# A series of nanobody variants against an ArsR family regulator

The starting design was a nanobody that sat across helices, strands and loops of a bacterial ArsR family regulatory protein from Pseudomonadota.

Target: MKLANIIDFQKALGDETRIRILMVIYQHQLCLCHLAHIFKLANSTLSKHLDILRRNGFIHKRKQGRFHYFYFNSAYQQQLNWLFDILADDEIIQSDQKLVKQLIAQELEHLPEIHAKENIL

Starting nanobody: EVQLVESGGGVVQPGGSLRLSCAASGSVSNIASMYWYRQAAGIERELIATIMNNDYTTYVDSVKGRFTISRDNSENTMYLQMNSLRAEDTGLYYCAALIWSDDGRPSYWGQGTLVTVSS

Folding the sequences together gives this model.
């Protein structure tokens, strides 16, 4: 990794919202609707955060039909394990994880209309 | 379509162990993720463990360190090893899966297997 790349890598992690997004995506494959529900952000703001994470290689996007899911780039697992470990018991991170588990439960119970509503948001 | 069948439930004393199985059949090549849920009487189902198709796992705090989710891809079977069982672990245990399809990520559920922890 060259100096310019490490600077951009660190800048991508230098934001509370982007760290919280990364912490939920590293454990789950989530759509924009899931993330908007968890973080209570406008879609445009959330998309900018996601673009920063994607452009720096932290996450990938998968198109499945009309839906877009975001997932962790496992090539970065070793570089980020320290961050995941030190934040594992953080109150805000644990609260985010609780919301993710609730949303996954709702998705498991509400097919396919949950996916259609994602495009409205 | 995917069919999920749980097994391995039973009656066990506090501190004991059980291993639950969830056998998947049908269109199993597109499984995105698999889940264990439990439901105690009068309570909503609770997600307790996940396993992604890349073997990444997560656990709820109440079972972390005591339960281990795993899978055998050659048998299309997911497992939940439950150790140090407590009375509050009593409930109906379900497996569930999200499956990649052309129309999104539909879910499938098993029928559940009962775990009773009592002296």
């Amino acid at each position: 990794m060259k100096l310019a790349n490490i600077i951009d890598f660190q800048k991508a992690l230098g934001d509370e919202t982007r760290i919280r997004i990364l912490m939920v995506i590293y454990q789950h494959q989530l759509c924009l609707c899931h993330l908007a529900h968890i973080f209570k952000l406008a879609n445009s703001t959330l998309s900018k955060h996601l673009d920063i994470l994607r452009r720096n290689g932290f996450i990938h996007k998968r198109k499945q039909g009309r839906f877009h899911y975001f997932y962790f780039n496992s090539a970065y697992q070793q570089q980020l394990n320290w961050l995941f470990d030190i934040l594992a018991d953080d109150e805000i991170i644990q609260s985010d994880q609780k919301l993710v588990k609730q949303l996954i439960a709702q998705e498991l119970e509400h097919l396919p209309e949950i996916h259609a509503k994602e495009n409205i948001l | 379509e995917v069919q999920l069948v749980e097994s391995g439930g039973g009656v066990v004393q506090p501190g004991g162990s059980l291993r639950l199985s969830c056998a998947a059949s049908g269109s199993v090549s597109n499984i995105a993720s698999m889940y264990w849920y439990r439901q105690a009487a009068g309570i909503e189902r609770e997600l307790i463990a996940t396993i992604m198709n890349n073997d990444y796992t997560t656990y709820v705090d109440s079972v972390k360190g005591r339960f281990t989710i795993s899978r055998d891809n050659s048998e299309n079977t997911m497992y939940l090893q439950m150790n140090s069982l407590r009375a509050e672990d009593t409930g109906l245990y379900y497996c569930a899966a999200l499956i990649w399809s052309d129309d999104g990520r539909p879910s499938y559920w098993g029928q559940g297997t009962l775990v009773t922890v009592s002296s």

The nanobody's CDR2 lay against target Tyr26, Gln27 and Gln29, while CDR3 reached from the strands bearing target Arg62, Gln64 and Tyr69 to the helical Glu107 and Leu108. CDR1 and framework aromatics also gathered around Leu108. Numbering is sequential along each chain, with no antibody scheme. All structures and binding effects were computed, not measured.

## Round 1: Ser107Lys

Ser107 in CDR3 rested against target Leu108 and hydrogen-bonded to its backbone. The predicted affinity with lysine trailed that of the starting design, which remained the working design. The variant could not be placed reliably, but a long, charged side chain may fit poorly beside the leucine.

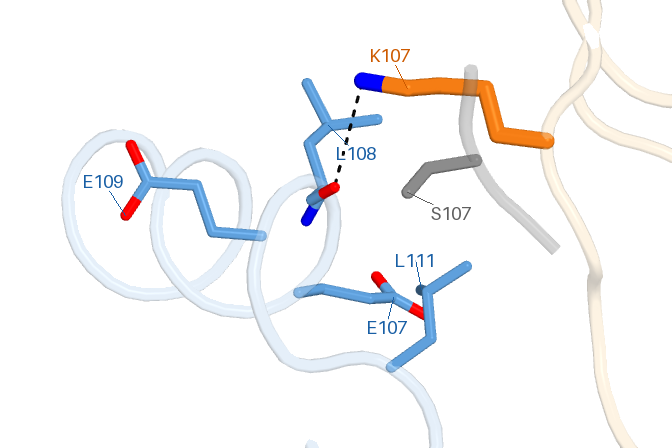
Ser107Lys, with the old side chain gray, the new one orange, and target Glu107, Leu108, Glu109 and Leu111 blue. Dashes in these pictures mark polar contacts in a single prediction; the discussion ignores those that don't recur across predictions.

## Round 2: Arg105Ser

Arg105 in CDR3 formed a salt bridge with target Glu107, lay against Tyr69 and hydrogen-bonded to the Gln29 backbone. In a word, the prediction for serine was worse. No dependable pose emerged, though serine is presumably too short to span those partners.

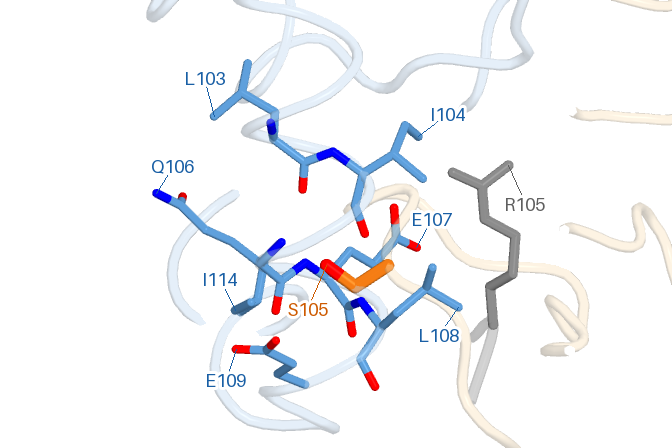
Arg105Ser, overlaid on the earlier pose, near target Ile104, Glu107 and Leu108.

## Round 3: Arg105Thr

Threonine next replaced the same arginine, the link between target Gln29, Tyr69 and Glu107. The computed change in binding was a decrease, and arginine stayed. The geometry was uncertain, but threonine's extra methyl group would supply neither the reach nor the charge that serine lacked.

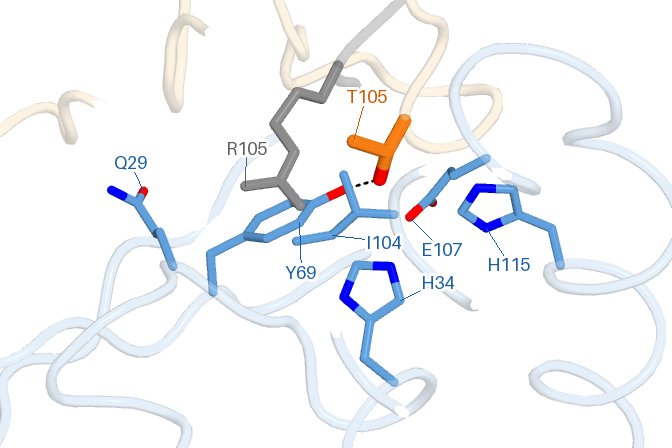
Arg105Thr among target Gln29, His34, Tyr69 and Glu107.

## Round 4: Tyr35Met and Tyr59Ile

Tyr35 in CDR1 covered target Ile104 and Leu108, while Tyr59 in CDR2 only grazed target Lys101. The modelled affinity of the double mutant fell short of the working design's, so both tyrosines stayed. Losing a ring over the hydrophobic patch was a plausible cause, but the pose was unresolved and neither mutation was tried alone.

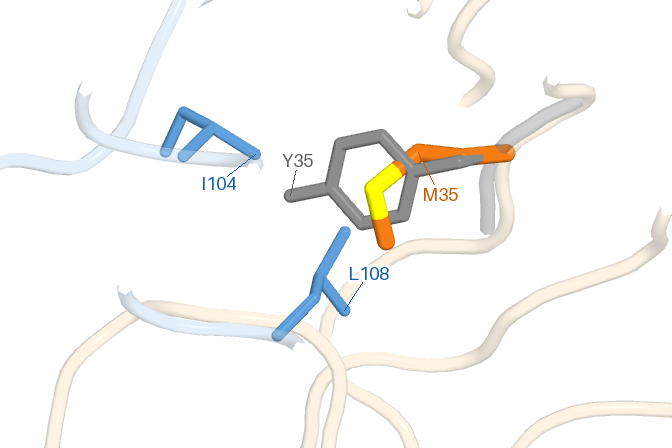
Tyr35Met, overlaid on the earlier pose, beside target Ile104 and Leu108.

## Round 5: Tyr56Ile

Tyr56 in CDR2 leaned on target Tyr26 and Gln27, with a hydrogen bond to the latter. The one-word verdict on predicted binding was worse, and the mutation was set aside. There was no trustworthy pose to inspect; perhaps nothing in this background made up for the hydrogen bond that isoleucine's side chain cannot form.

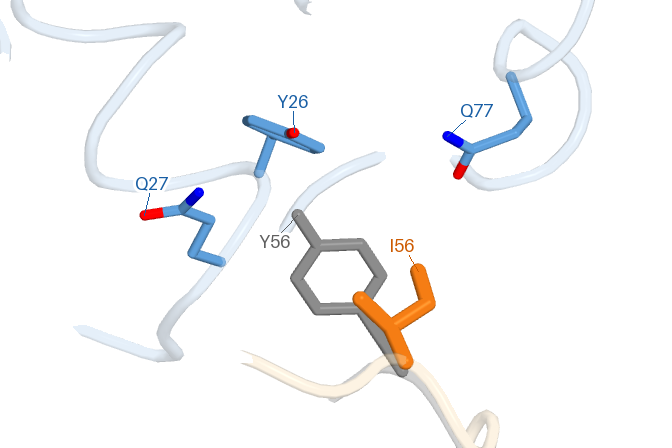
Tyr56Ile, overlaid on the earlier pose, with target Tyr26, Gln27 and Gln77.

## Round 6: Arg105Asn

This mutation put a neutral amide where the nanobody's arginine met target Gln29, Tyr69 and Glu107. Predicted binding decreased, leaving the working design unchanged. The complex was poorly defined, but asparagine, although able to donate hydrogen bonds, could not have replaced the salt bridge.

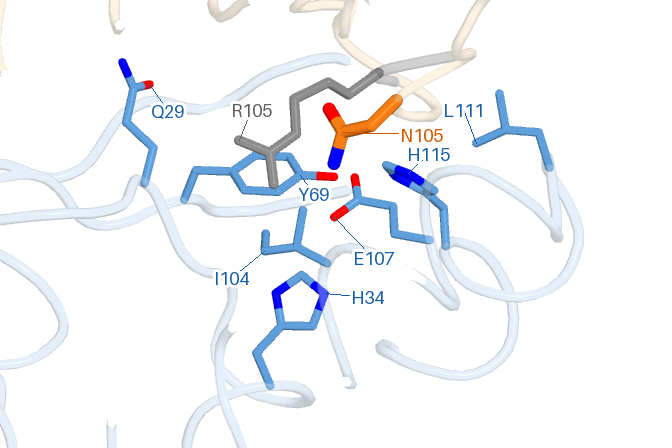
Arg105Asn, superposed on the earlier pose, near target Gln29, Tyr69 and Glu107.

## Round 7: Asn53Glu

Asn53 in CDR2 made only glancing contact with target Gln29. The predicted affinity conferred by glutamate exceeded that of the working design, and the mutation was carried forward. Glu53 hydrogen-bonded to Gln29, probably because its extra methylene brought a good acceptor within reach.

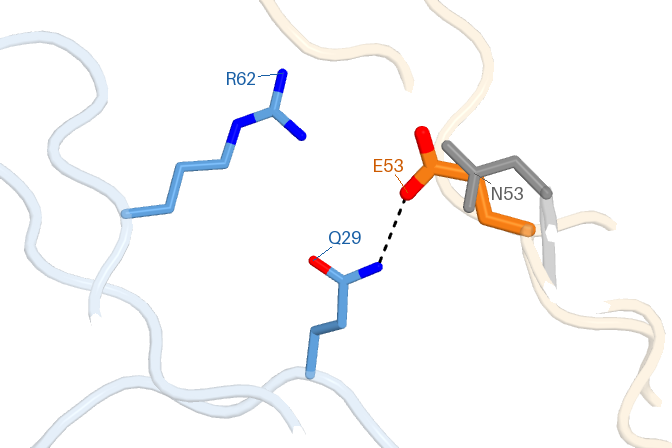
Asn53Glu beside target Gln29 and Arg62.

## Round 8: Arg105Val

With Glu53 in place, valine replaced the nanobody arginine that joined target Gln29, Tyr69 and Glu107. Put briefly, the prediction was far worse, and arginine was retained. No convincing pose was found; a short, branched hydrocarbon would be unable to make either of arginine's polar interactions.

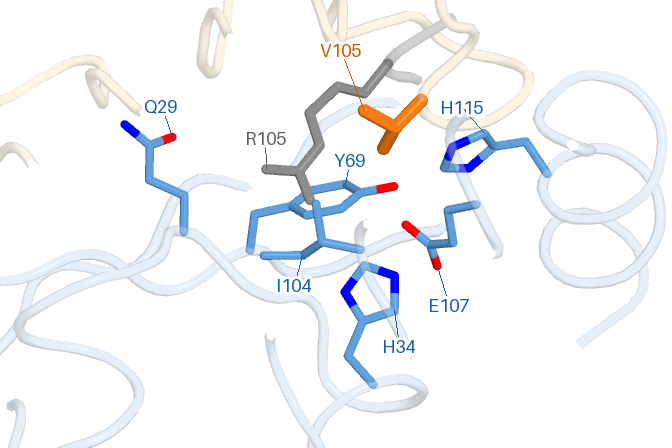
Arg105Val among target Gln29, His34, Tyr69 and Glu107.

## Round 9: Tyr56Ile

Nanobody Tyr56, still touching target Tyr26 and hydrogen-bonded to Gln27, was changed to isoleucine again, now alongside Glu53. The computed change in binding was an increase, and Ile56 joined the working design. It nestled against target Tyr26 and Phe72, suitable aromatic partners for an aliphatic side chain. In CDR3, Asp102 gained hydrogen bonds to target Gln64 and the Gly65 backbone.

Only Asn53Glu distinguished this variant from that of round 5. Glu53 may have steadied CDR2 enough for isoleucine to use the aromatic patch.

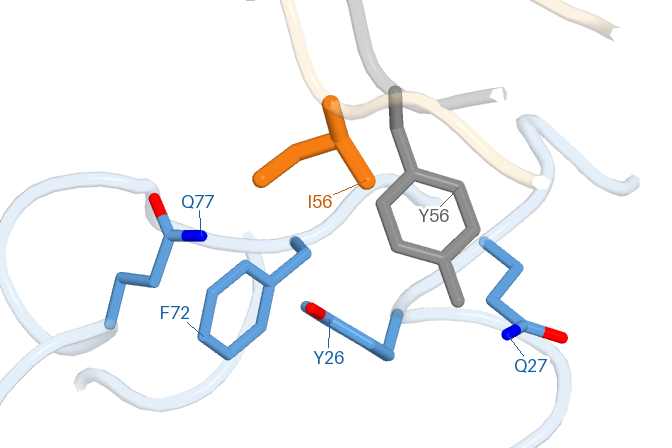
Tyr56Ile with target Tyr26, Gln27, Phe72 and Gln77.

## Round 10: Pro106Arg

Pro106 in CDR3 had no persistent contact with the target. The expected affinity with arginine surpassed the working design's, and the mutation was kept. Arg106 had no lasting partner on the target either, so its own contacts did not explain the result.

Elsewhere, nanobody Glu53 gained a salt bridge to target Arg62, Ala96 met target Leu108, and Ser101 made a backbone hydrogen bond with target Gln64. Nanobody Ala32 and Met52 lost contacts with Gln29, and Asp102 lost its bond to Gln64. Removing proline may have let the loop settle differently.

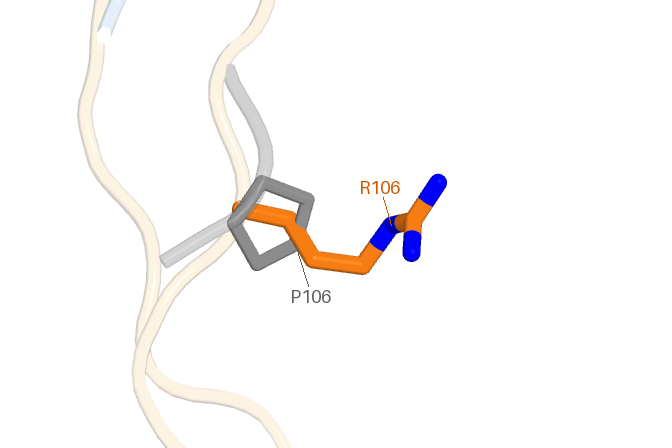
Pro106Arg, with no target residue near enough to draw.

## Round 11: Arg105Phe

An aromatic ring was tried in place of nanobody Arg105, which lay on target Tyr69 between its bonds to Gln29 and Glu107. In short, modelled binding was far worse, and the mutation was dropped. The pose was unreliable, but any ring packing with Tyr69 apparently could not repay the missing charge and hydrogen bond donors.

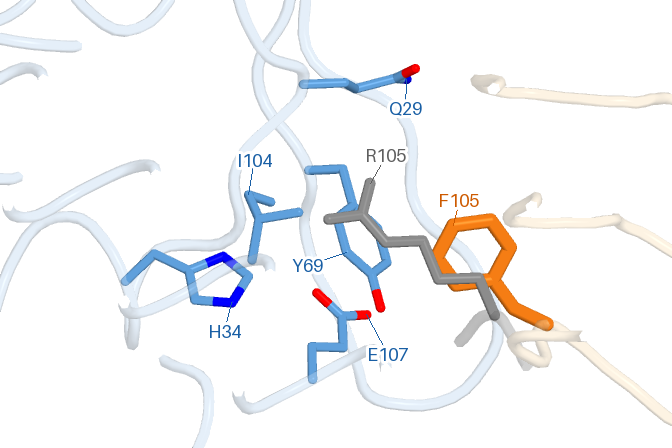
Arg105Phe, overlaid on the earlier pose, near target Gln29, Tyr69 and Glu107.

## Round 12: Arg105Gly

Glycine removed altogether the nanobody side chain that engaged target Gln29, Tyr69 and Glu107. The predicted change in binding was a large decrease, so the working design stood. No clear pose resulted, and added loop flexibility may have compounded the loss of the side chain.

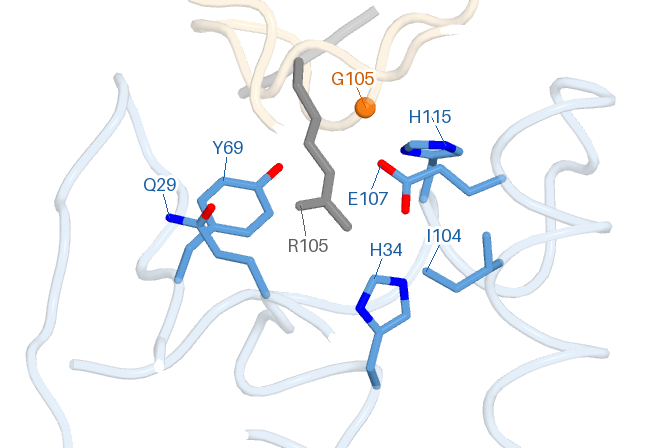
Arg105Gly, superposed on the earlier pose, with target Gln29, Tyr69 and Glu107.

## Round 13: Ser107Thr

Nanobody Ser107 still touched target Leu108 and bonded to its backbone. The computed affinity with threonine fell far behind that of the working design, and serine stayed. Thr107 remained against Leu108 but bonded to the backbone of target Glu107 instead. Nanobody Ala32 regained its bond with target Gln29, whereas Ala96 left target Leu108 and Asp103 lost its packing and hydrogen bond with target Arg66. The added methyl group may have displaced CDR3 in a tight space.

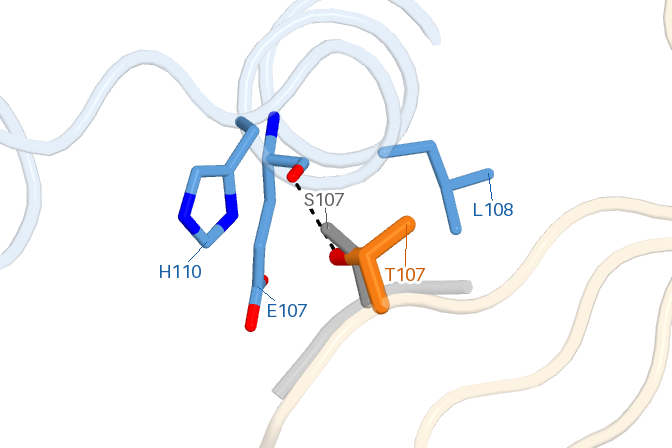
Ser107Thr beside target Glu107, Leu108 and His110.

## Round 14: Asp103Ser

Asp103 in CDR3 sat against target Arg66 and Phe67, forming a salt bridge with Arg66 and a hydrogen bond to its backbone. In a word, serine was predicted to be worse, and aspartate was kept. Ser103 merely brushed Phe67, and nanobody Gly104 lost its main-chain hydrogen bond with target Gln64. The carboxylate probably helped hold the two loops together.

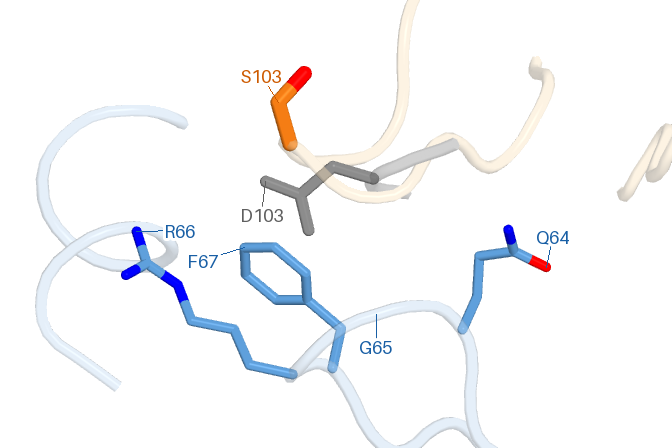
Asp103Ser with target Gln64, Gly65, Arg66 and Phe67.

## Round 15: Trp100Phe and Arg105Pro

In CDR3, Trp100 spread across target Gln29, Arg62, Gln64 and Tyr69, while Arg105 engaged target Gln29, Tyr69 and Glu107. Modelled binding showed a large decrease, and neither mutation was retained. The smaller Phe100 reached only Gln29 and Tyr69, and Pro105 touched Tyr69 and Glu107 without polar bonds.

Nanobody Met52 and Asp102 gained contacts, but Leu98, Ser101 and Asp103 lost some. The other Arg105 variants suggested that proline could account for much of the drop, so the effect of Phe100 remained unknown.

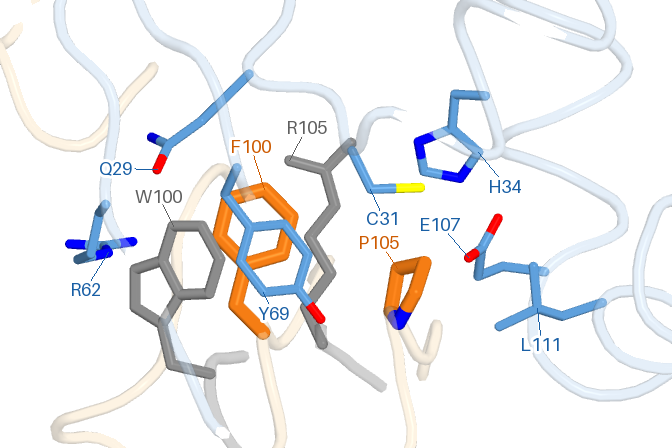
Trp100Phe and Arg105Pro, with the old nanobody laid onto the new pose, near target Gln29, Arg62, Tyr69 and Glu107.

## Round 16: Met52Gln and Ser107Gly

Met52 in CDR2 now lay against target Gln27 and His28, and Ser107 in CDR3 held its bond to the target Leu108 backbone. The predicted affinity conferred by the pair exceeded that of the working design, and both were adopted. Gln52 kept the His28 contact and hydrogen-bonded to the backbones of Gln27 and Gln29. Gly107 only skimmed target Glu107 and Leu108, while nanobody Arg105 added packing against Glu107.

An amide likely suited the exposed backbone, and glycine may have made room for CDR3, but neither mutation could be credited alone.

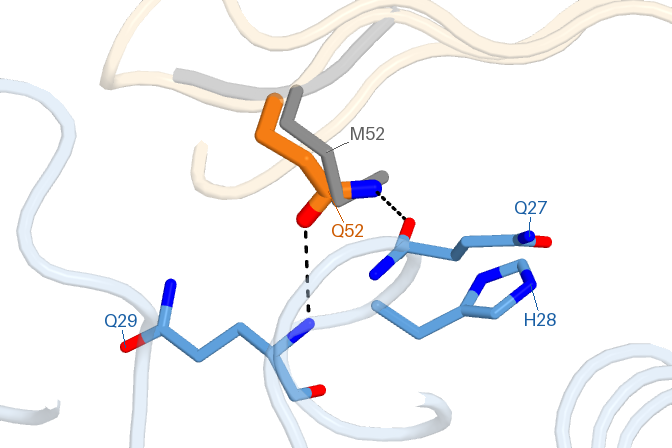
Met52Gln beside target Gln27, His28 and Gln29.

## The resulting design and what the target favored

The best design carried Met52Gln, Asn53Glu, Tyr56Ile, Pro106Arg and Ser107Gly. It ranked far above the start in predicted binding, with a confidently modelled interface.

Final nanobody: EVQLVESGGGVVQPGGSLRLSCAASGSVSNIASMYWYRQAAGIERELIATIQENDITTYVDSVKGRFTISRDNSENTMYLQMNSLRAEDTGLYYCAALIWSDDGRRGYWGQGTLVTVSS

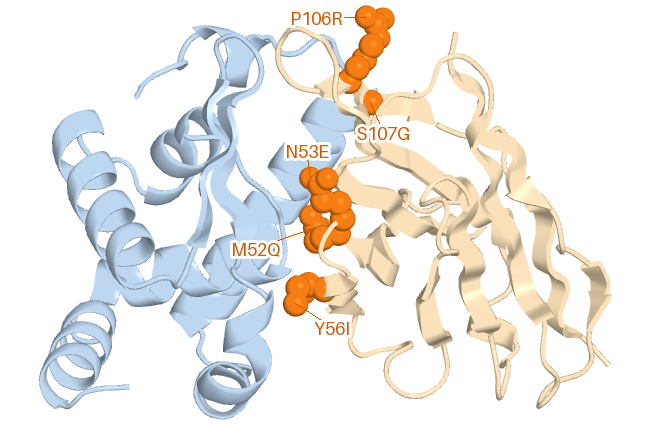
The whole final complex, with the target pale blue, the nanobody pale orange and the side chains that differ from the start as orange spheres.

The predictions most consistently favored arginine at nanobody position 105, where length and positive charge tied together target Gln29, Tyr69 and Glu107. They also favored the acidic Asp103 facing target Arg66. Nanobody Trp100 covered the strands, and Tyr35, Tyr37, Leu98 and Trp109 surrounded target Leu108 with hydrophobic surface, although none of these was tested alone.

In CDR2, the preference was for glutamate at 53, near target Gln29 and Arg62, and for isoleucine at 56 against target Tyr26 and Phe72, but only once Glu53 was present. Glutamine at 52 was favored jointly with glycine at 107, and arginine over proline at 106, probably indirectly. The changes to avoid, by these predictions, were uncharged replacements for Arg105, loss of the Asp103 carboxylate, the paired removal of Tyr35 and Tyr59, and bulkier residues such as threonine or lysine at nanobody position 107.